The target is the copper resistance protein CopC from Alphaproteobacteria.

Target sequence: MNHFLKLLTLVSFGTAVFSQALAHSDIEMTIPDNEAILEEVPETITIHMISKVRLTKVEMQYEDHPIVKIDISEYKKFQKEFTLTIETMGAGIYGIFWRALGQDGHPMNGSFTFTVIE

Starting binder sequence: QQQQEAEAAAIAAAMTDEDFEKLLDMLMALLDRLEGSSDPNAERVRENFEERGSREELYLILMEVIEIIERSEQ

Folding the sequences together gives this model.
Amino acid sequence: MNHFLKLLTLVSFGTAVFSQALAHSDIEMTIPDNEAILEEVPETITIHMISKVRLTKVEMQYEDHPIVKIDISEYKKFQKEFTLTIETMGAGIYGIFWRALGQDGHPMNGSFTFTVIE
Amino acid sequence: QQQQEAEAAAIAAAMTDEDFEKLLDMLMALLDRLEGSSDPNAERVRENFEERGSREELYLILMEVIEIIERSEQ
């Protein structure tokens, strides 16, 4: 591999790190925090958005099990905070995937994870 | 197409936040009814709902979803 290719690899790595540091999230915070390690499976999750949104889909994946839908039917207004009941599956890695719309109709999506240990 | 887009723009501009919430309630309920549909446009309108957004575009998607459902009930 020549000098030019090695230099391109180094620049790409540095650029990716810089871009990640500048990324803005539509999420203000979540409970559990992203990548949290817990000793018990929570009965609920909470998502705090930076701005008012309408949730359109929330899904959960426990380990490599099929993705399941989380019930969002009680949230029919544009709001910043959502508390959702999840199915308790035991110790392991939980992924939460969400999709929402802003008040102007623009789509947003994101995800967070947490791990439950015994 | 131009007339339909002009009508959608006018409706979107007159839409209150409450009107938009009701539009989304209807659109999401109708999209759920299309789940599993064999209509060739059903997947496309779902993809449009997930990828595009403005009040105008969502109104147009609603109109198209209604047409798909009306065809399936014939």
């Amino acid at each position: 591999m020549n000098h030019f290719l090695k230099l391109l690899t180094l620049v790409s790595f540095g650029t990716a790190v810089f871009s990640q540091a500048l990324a803005h999230s539509d999420i203000e915070m979540t409970i559990p925090d992203n990548e949290a390690i817990l000793e018990e499976v929570p009965e609920t999750i909470t998502i705090h958005m930076i701005s008012k949104v309408r949730l359109t889909k929330v899904e959960m994946q426990y380990e490599d099990h099929p993705i399941v839908k989380i019930d969002i039917s009680e949230y029919k207004k544009f709001q910043k905070e959502f508390t959702l009941t999840i199915e308790t599956m035991g110790a392991g890695i939980y992924g939460i995937f969400w999709r929402a719309l802003g008040q102007d109709g623009h789509p947003m999506n994101g995800s967070f994870t947490f791990t439950v240990i015994e | 197409q131009q007339q339909q887009e002009a009508e959608a723009a006018a409706i979107a501009a007159a839409m209150t936040d409450e009107d938009f919430e009701k539009l989304l309630d209807m659109l999401m309920a109708l999209l759920d009814r299309l789940e599993g549909s064999s209509d060739p446009n059903a997947e496309r309108v779902r993809e449009n709902f997930e990828e595009r957004g403005s009040r105008e575009e969502l109104y147009l998607i609603l109109m198209e979803v209604i047409e798909i459902i009306e065809r399936s009930e014939q």

Every structure and binding outcome described here comes from prediction, with no measurement behind it.

## Variant 1

The parent, meaning the best design so far, is at first the starting binder. It receives alanine in place of Asp25, leucine in place of Ala29 and serine in place of Ile61. Only Asp25, in helix 2, has a steady target contact, a salt bridge with Arg54.

Computed binding falls sharply, no reliable complex emerges, and the parent stays. Alanine cannot keep the salt bridge, and serine may weaken the binder's helical packing, but their effects cannot be separated.

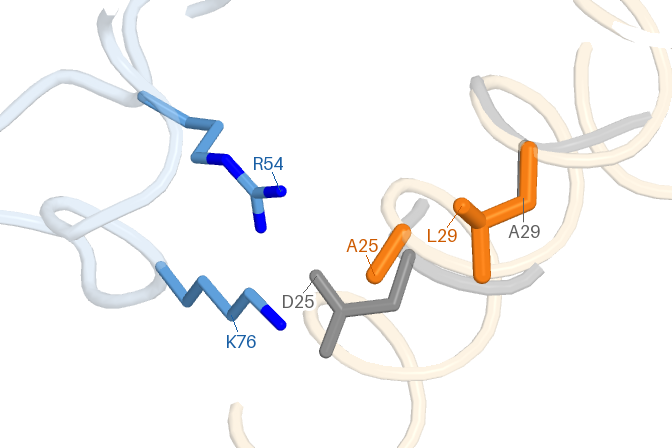
Alanine in place of Asp25 and leucine in place of Ala29, overlaid on the parent's pose near target Arg54 and Lys76, with old side chains gray, new ones orange and target residues blue. Throughout, dashed lines are the polar contacts of just the one model drawn; the text follows the consensus of the predictions, so the two can differ.

## Variant 2

Valine goes in place of Arg52, a loop residue that grazes the target's Gly105 and Pro107. Alanine goes in place of Leu58, which rests on Gly105 from helix 4.

The modelled interaction gets stronger, and this becomes the parent. Val52 packs against the target's Leu101 and hydrogen-bonds through its backbone to Arg99, while Ala58 makes no steady contact. Contacts also shift along helix 2, and binder Glu35 loses its salt bridge to target Lys69. A compact hydrophobic group probably suits Leu101, though either change may contribute.

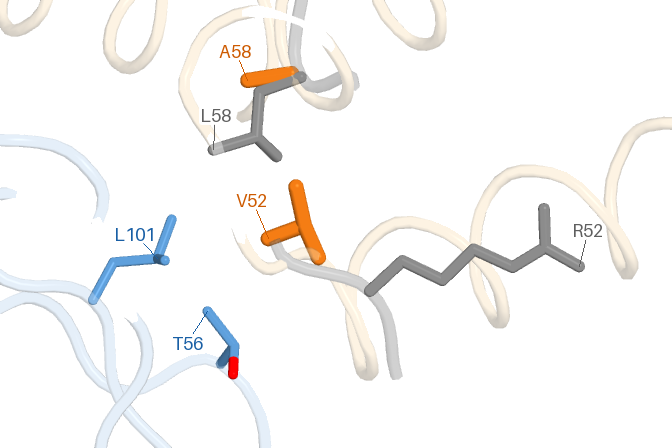
Valine in place of Arg52 and alanine in place of Leu58 near target Thr56 and Leu101, with the old binder overlaid on the new pose.

## Variant 3

This variant has alanine in place of Leu24, glutamine in place of Asp25 and arginine in place of Glu50. In helix 2, Leu24 lies against the target's Arg54, Phe78 and Leu101, and Asp25 pairs with Arg54 and Lys77. Glu50, in helix 3, meets the target's Thr56 and Lys57 and forms a salt bridge with Lys69.

The predicted loss is large, with no dependable placement of the binder. Likely causes include lost hydrophobic bulk and a positive charge set among target lysines.

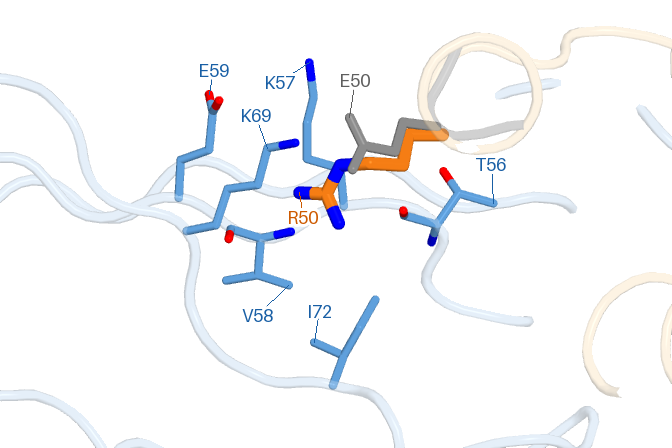
Arginine in place of Glu50, overlaid on the parent's pose near target Thr56, Lys57 and Lys69.

## Variant 4

The changes are arginine in place of Ala10, leucine in place of Asp17 and valine in place of Leu31. Asp17, in helix 2, only brushes the target's Gln103, and the others have no steady partner.

Computed binding goes up, and all three changes carry forward. Leu17 packs on the target's Phe78 and Gln103, while Arg10 and Val31 stay clear. Binder Glu21 gains a salt bridge to target Lys77 as Asp25 loses its own. Covering the aromatic ring with leucine is a plausible, though not isolated, source of the gain.

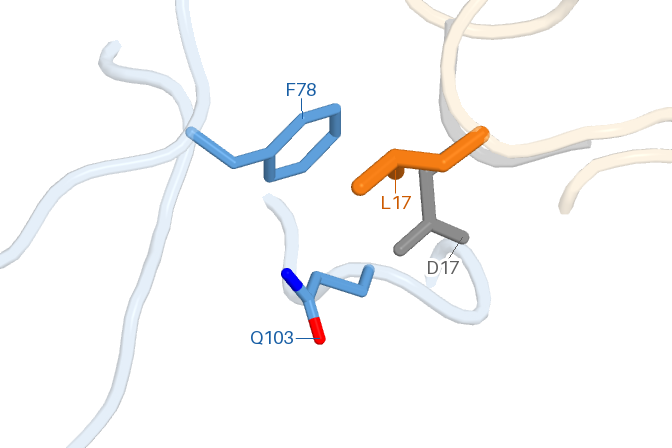
Leucine in place of Asp17 beside target Phe78 and Gln103, with the old binder overlaid on the new pose.

## Variant 5

The only change is valine in place of Glu21. This helix 2 glutamate lies against the target's Lys77 and Phe78, pairing with the lysine's charge and hydrogen-bonding to the Phe78 backbone.

The change is expected to hurt and is dropped. Val21 keeps only the packing on Phe78, and binder Arg46 comes near the like-charged target Lys69. Although the Val52 backbone regains its bond to target Arg99, hydrophobic contact apparently cannot replace the carboxylate's polar bonds.

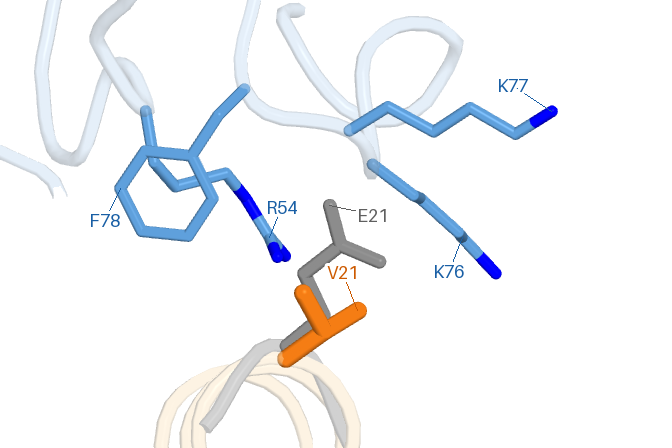
Valine in place of Glu21 near target Lys77 and Phe78.

## Variant 6

Alanine goes in place of both Arg10 and Met28, and serine in place of Ile61. Of these, only Met28 in helix 2 steadily touches the target, at Thr56.

The modelled interaction gets much weaker, leaving the binding position uncertain, and the parent stands. Alanine probably falls short of Thr56. However, Ser61 also appears in variant 1, so disturbed packing within the binder could explain both losses.

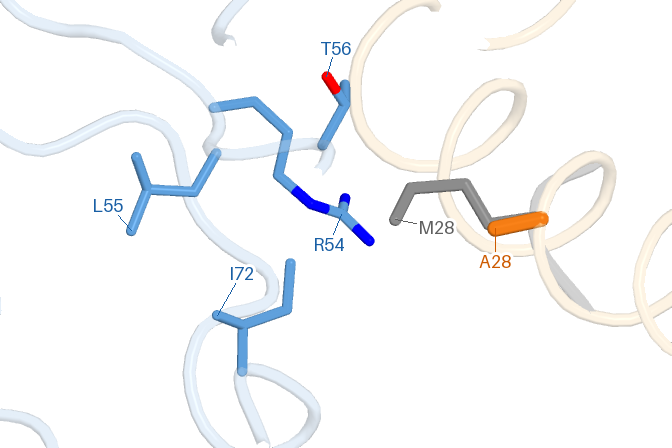
Alanine in place of Met28, overlaid on the parent's pose near target Thr56.

## Variant 7

Phenylalanine is tried in place of Leu17, which packs against the target's Phe78 and Gln103.

This single change brings a large predicted loss and no trustworthy complex, so leucine stays. Both side chains are hydrophobic, which suggests that shape matters: a rigid, flat ring may not fit where branched leucine does.

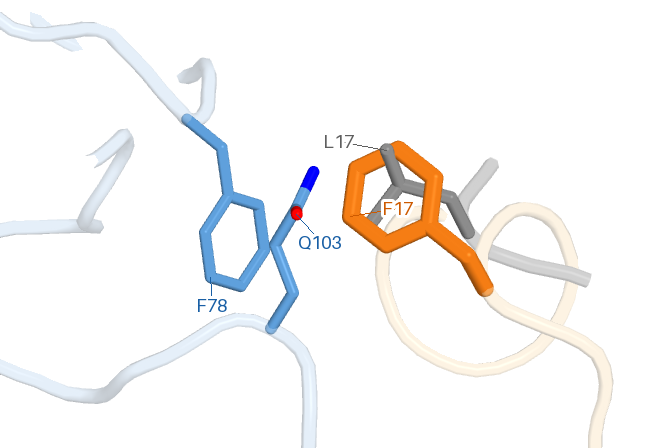
Phenylalanine in place of Leu17 beside target Phe78 and Gln103.

## Variant 8

The binder takes alanine in place of Phe20, lysine in place of Glu50 and isoleucine in place of Ser54. From helix 2, Phe20 covers the target's Phe78, Gln103 and Gly105. Glu50 bonds with target Lys57 and Arg99, and the loop residue Ser54 hydrogen-bonds backbone to backbone with target Gly105.

Computed binding drops steeply, without a convincing pose, and nothing is kept. Removing the ring probably leaves a hollow, and Lys50 would face positive charges, as the arginine of variant 3 would.

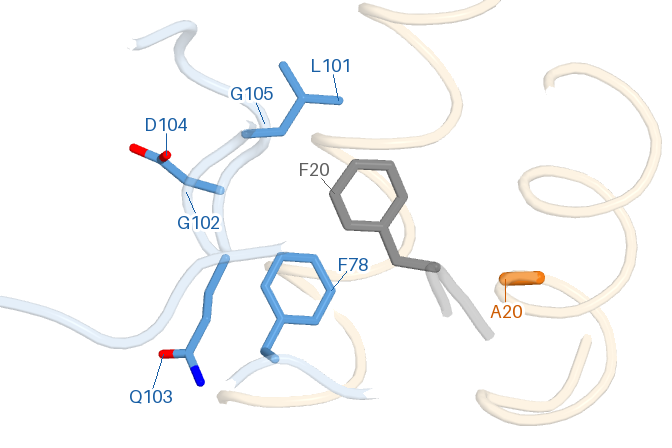
Alanine in place of Phe20, overlaid on the parent's pose near target Phe78, Gln103 and Gly105.

## Variant 9

Aspartate goes in place of Glu50, which makes a salt bridge to the target's Lys57 and a backbone hydrogen bond to Arg99.

The result is a predicted gain and a new parent. Asp50 keeps both interactions, and the backbone of binder Val52 also bonds to Arg99. Being one carbon shorter, aspartate may hold the same charge pair while letting the adjoining loop settle better against the target.

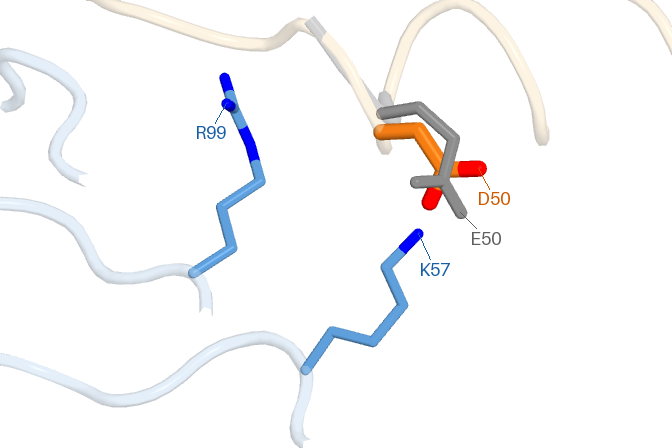
Aspartate in place of Glu50 near target Lys57 and Arg99.

## Variant 10

Two loop residues change, with leucine in place of Val52 and glycine in place of Ser54. Val52 touches the target's Leu101 and Arg99, and Ser54 shares a backbone hydrogen bond with Gly105.

The pair is expected to hurt greatly, yields no reliable complex and is set aside. Leucine may be too long for the space by Leu101, or glycine may loosen the loop.

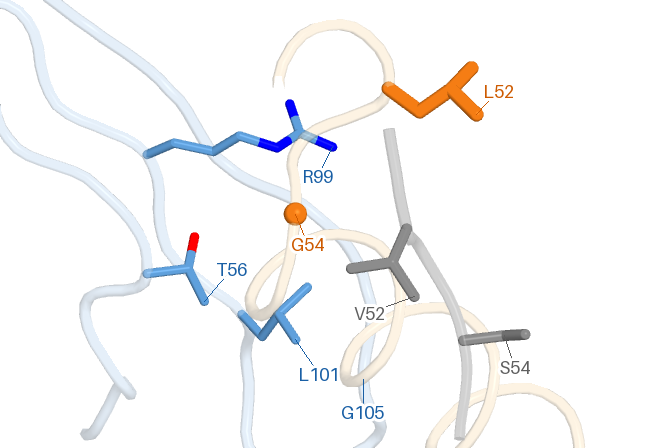
Leucine in place of Val52 and glycine in place of Ser54, overlaid on the parent's pose near target Arg99, Leu101 and Gly105.

## Variant 11

Here threonine is in place of Asp25, glutamate in place of Met26 and glycine in place of Ser54. Asp25 pairs with the target's Arg54 and leans on Lys76, Met26 has no steady contact, and Ser54 bonds to target Gly105.

Computed binding is about level, so the parent remains. Thr25 hydrogen-bonds to Arg54 and still touches Lys76, Glu26 stays clear, and Gly54 preserves the backbone bond, which needs no side chain. This tolerance points to Leu52 as the likelier problem in variant 10.

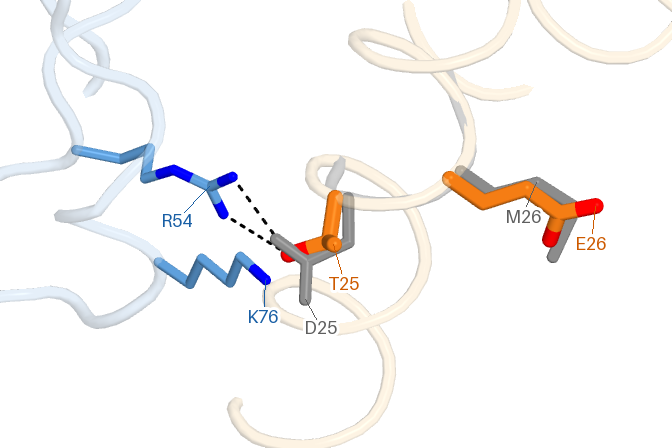
Threonine in place of Asp25 and glutamate in place of Met26 near target Arg54 and Lys76.

## Variant 12

Two starting residues return: aspartate in place of Leu17 and glutamate in place of Asp50. Leu17 lies on the target's Phe78 and Gln103, and Asp50 bonds with Lys57 and Arg99.

The modelled interaction gets weaker, and the parent is retained. Asp17 touches Gln103 but not Phe78, Glu50 keeps both bonds, and binder Glu35 loses the salt bridge it had re-formed with target Lys69. Uncovering Phe78 and lengthening the acid may both contribute.

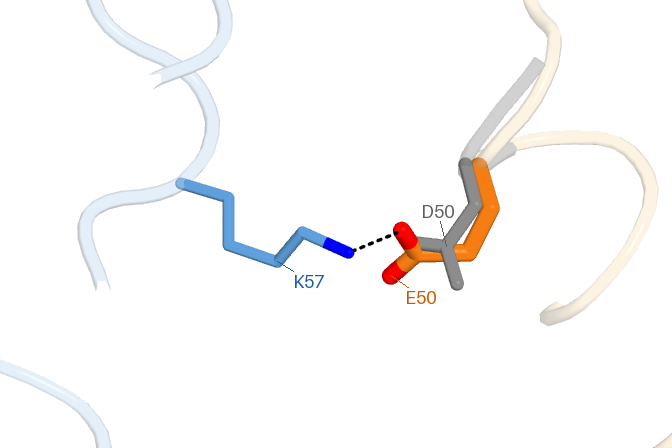
Glutamate in place of Asp50 beside target Lys57.

## Variant 13

Histidine goes in place of Gly53 and leucine in place of Arg55. The loop glycine skims the target's Leu101, Gly105, His106 and Pro107. Arg55, in helix 4, hydrogen-bonds to the backbone of target Gln103 and rests on Asp104.

A large predicted loss follows, with no settled pose, and neither change survives. Histidine may crowd a close approach, and leucine's side chain cannot donate the hydrogen bond.

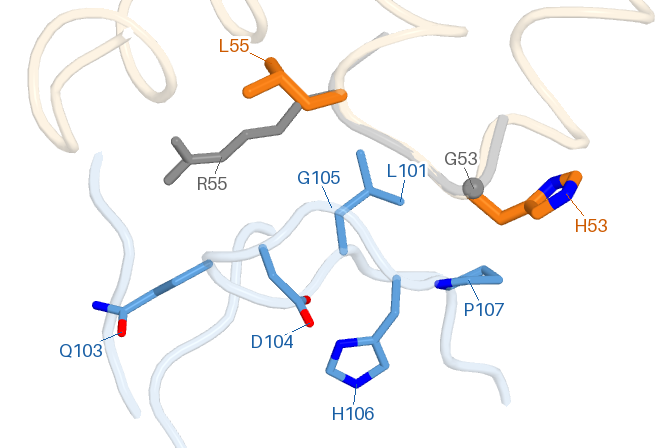
Histidine in place of Gly53 and leucine in place of Arg55, overlaid on the parent's pose near target Gln103, Asp104 and Gly105.

## Variant 14

This variant has aspartate in place of Leu17, glutamate in place of Asp50 and arginine in place of Val52. The outgoing residues touch the target's Phe78 and Gln103, Lys57 and Arg99, and Leu101 and Arg99, respectively.

Computed binding goes far down, no credible complex forms, and the parent stays. Only Arg52 distinguishes this from the milder variant 12, which argues for valine beside Leu101. The starting binder does dock with arginine here, so the cost probably depends on surrounding residues, perhaps including position 58.

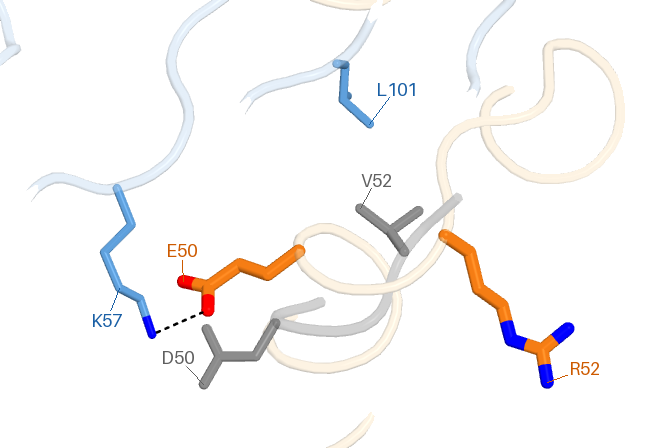
Glutamate in place of Asp50 and arginine in place of Val52 near target Lys57 and Leu101.

## Variant 15

The changes are aspartate in place of Glu21, glutamine in place of Leu24 and valine in place of Gly53. Glu21 bonds with the target's Lys77 and Phe78, Leu24 packs on Arg54, Phe78 and Leu101, and Gly53 passes close to Gly105 and its neighbors.

The modelled interaction weakens greatly, the pose becomes unreliable, and the variant is discarded. Shorter reach at 21, a polar amide on a hydrophobic patch and crowding at 53 are all possible causes.

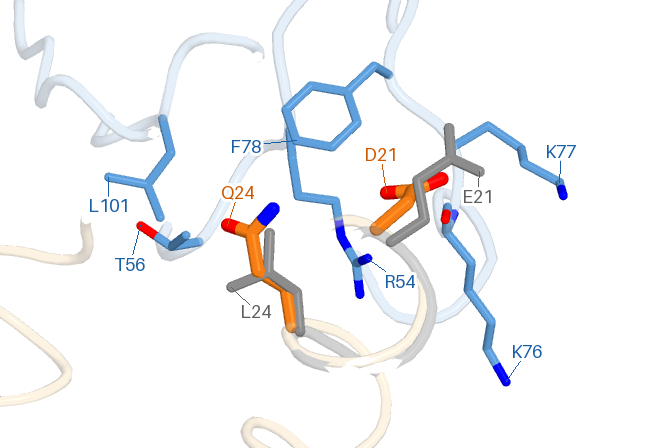
Aspartate in place of Glu21 and glutamine in place of Leu24, overlaid on the parent's pose near target Lys77, Phe78 and Leu101.

## Variant 16

Aspartate goes in place of Glu35, histidine in place of Phe49 and methionine in place of Arg55. From a loop, Glu35 pairs with the target's Lys69. Phe49, in helix 3, packs on target Thr56, and Arg55 meets Gln103 and Asp104.

Together they are expected to hurt badly, and with no secure docking the parent is unchanged. Methionine lacks arginine's hydrogen-bond donors, but a shorter acid or a more polar ring could also be responsible.

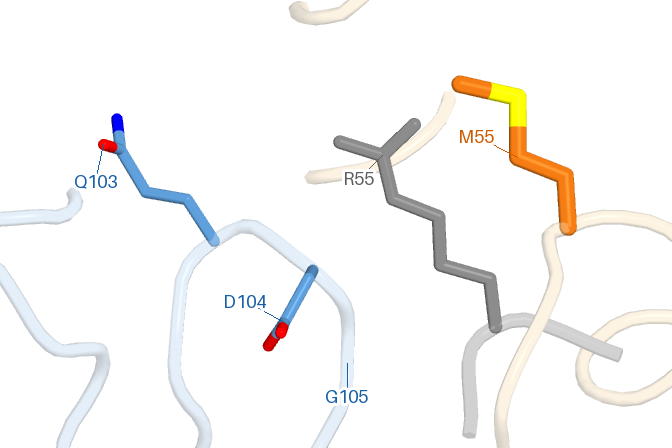
Methionine in place of Arg55 near target Gln103, Asp104 and Gly105.

## Variant 17

The binder receives threonine in place of Asp25, arginine in place of Glu47 and valine in place of Ile68. Asp25 contacts the target's Arg54 and Lys76, while the others, in helices 3 and 4, have no steady partner.

Computed binding goes up, making this the parent. Thr25 hydrogen-bonds to Arg54 and packs on Lys76. The backbone of binder Glu21 gains a bond to Arg54, and that of Val52 loses its bond to target Arg99. Variant 11 shows the same Thr25 contacts without a gain, and Arg47 and Val68 stay off the target, so contacts do not explain the improvement.

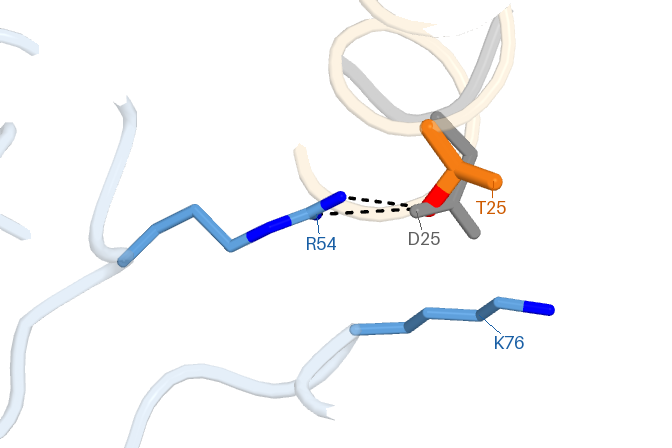
Threonine in place of Asp25 beside target Arg54 and Lys76.

## Variant 18

Tyrosine goes in place of Leu17, valine in place of Met28 and threonine in place of Arg55. The outgoing residues meet the target's Phe78 and Gln103, Thr56, and Gln103 and Asp104, respectively.

The predicted loss is large, no well-defined complex results, and the changes are dropped. Tyrosine may fit as poorly as phenylalanine does in variant 7, while valine and threonine may be too short to reach their partners.

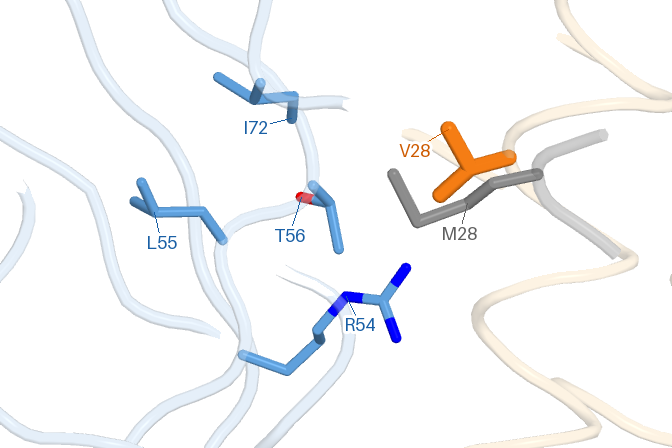
Valine in place of Met28, overlaid on the parent's pose near target Thr56.

## The resulting design

Variant 17 is the best overall, with a confidently modelled interface and far stronger predicted binding than the start. It carries Arg10, Leu17, Thr25, Val31, Arg47, Asp50, Val52, Ala58 and Val68 as changes.

Final sequence: QQQQEAEAARIAAAMTLEDFEKLLTMLMALVDRLEGSSDPNAERVRRNFDEVGSREEAYLILMEVIEVIERSEQ

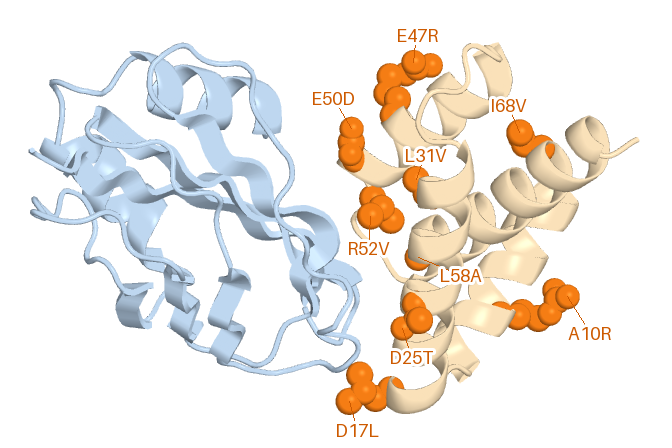
The whole final complex, with the target pale blue, the binder pale orange and side chains that differ from the start as orange spheres.

## What the target wants

The predictions favor closely fitted hydrophobic cover for the target's Phe78, Leu101 and Thr56, supplied by binder Leu17, Phe20, Leu24, Met28, Phe49 and Val52. They disfavor an aromatic ring at 17 and, less directly, longer side chains at 52.

Around this patch, they favor acids facing the target's lysines: Glu21 for Lys77, Asp50 for Lys57 and, less certainly, Glu35 for Lys69. Valine at 21 and positive charge at 50 are best avoided. Target Arg54 accepts either threonine or aspartate at binder position 25.

Near the target's Gln103 to Gly105, the predictions favor keeping binder Gly53 small, the backbone bond at 54 intact and Arg55 as a hydrogen-bond donor. The case for Gly53 and Arg55, like that for Phe20, Leu24, Met28, Phe49 and the noncontacting Ile61, rests on variants with several changes, so their individual importance remains an inference.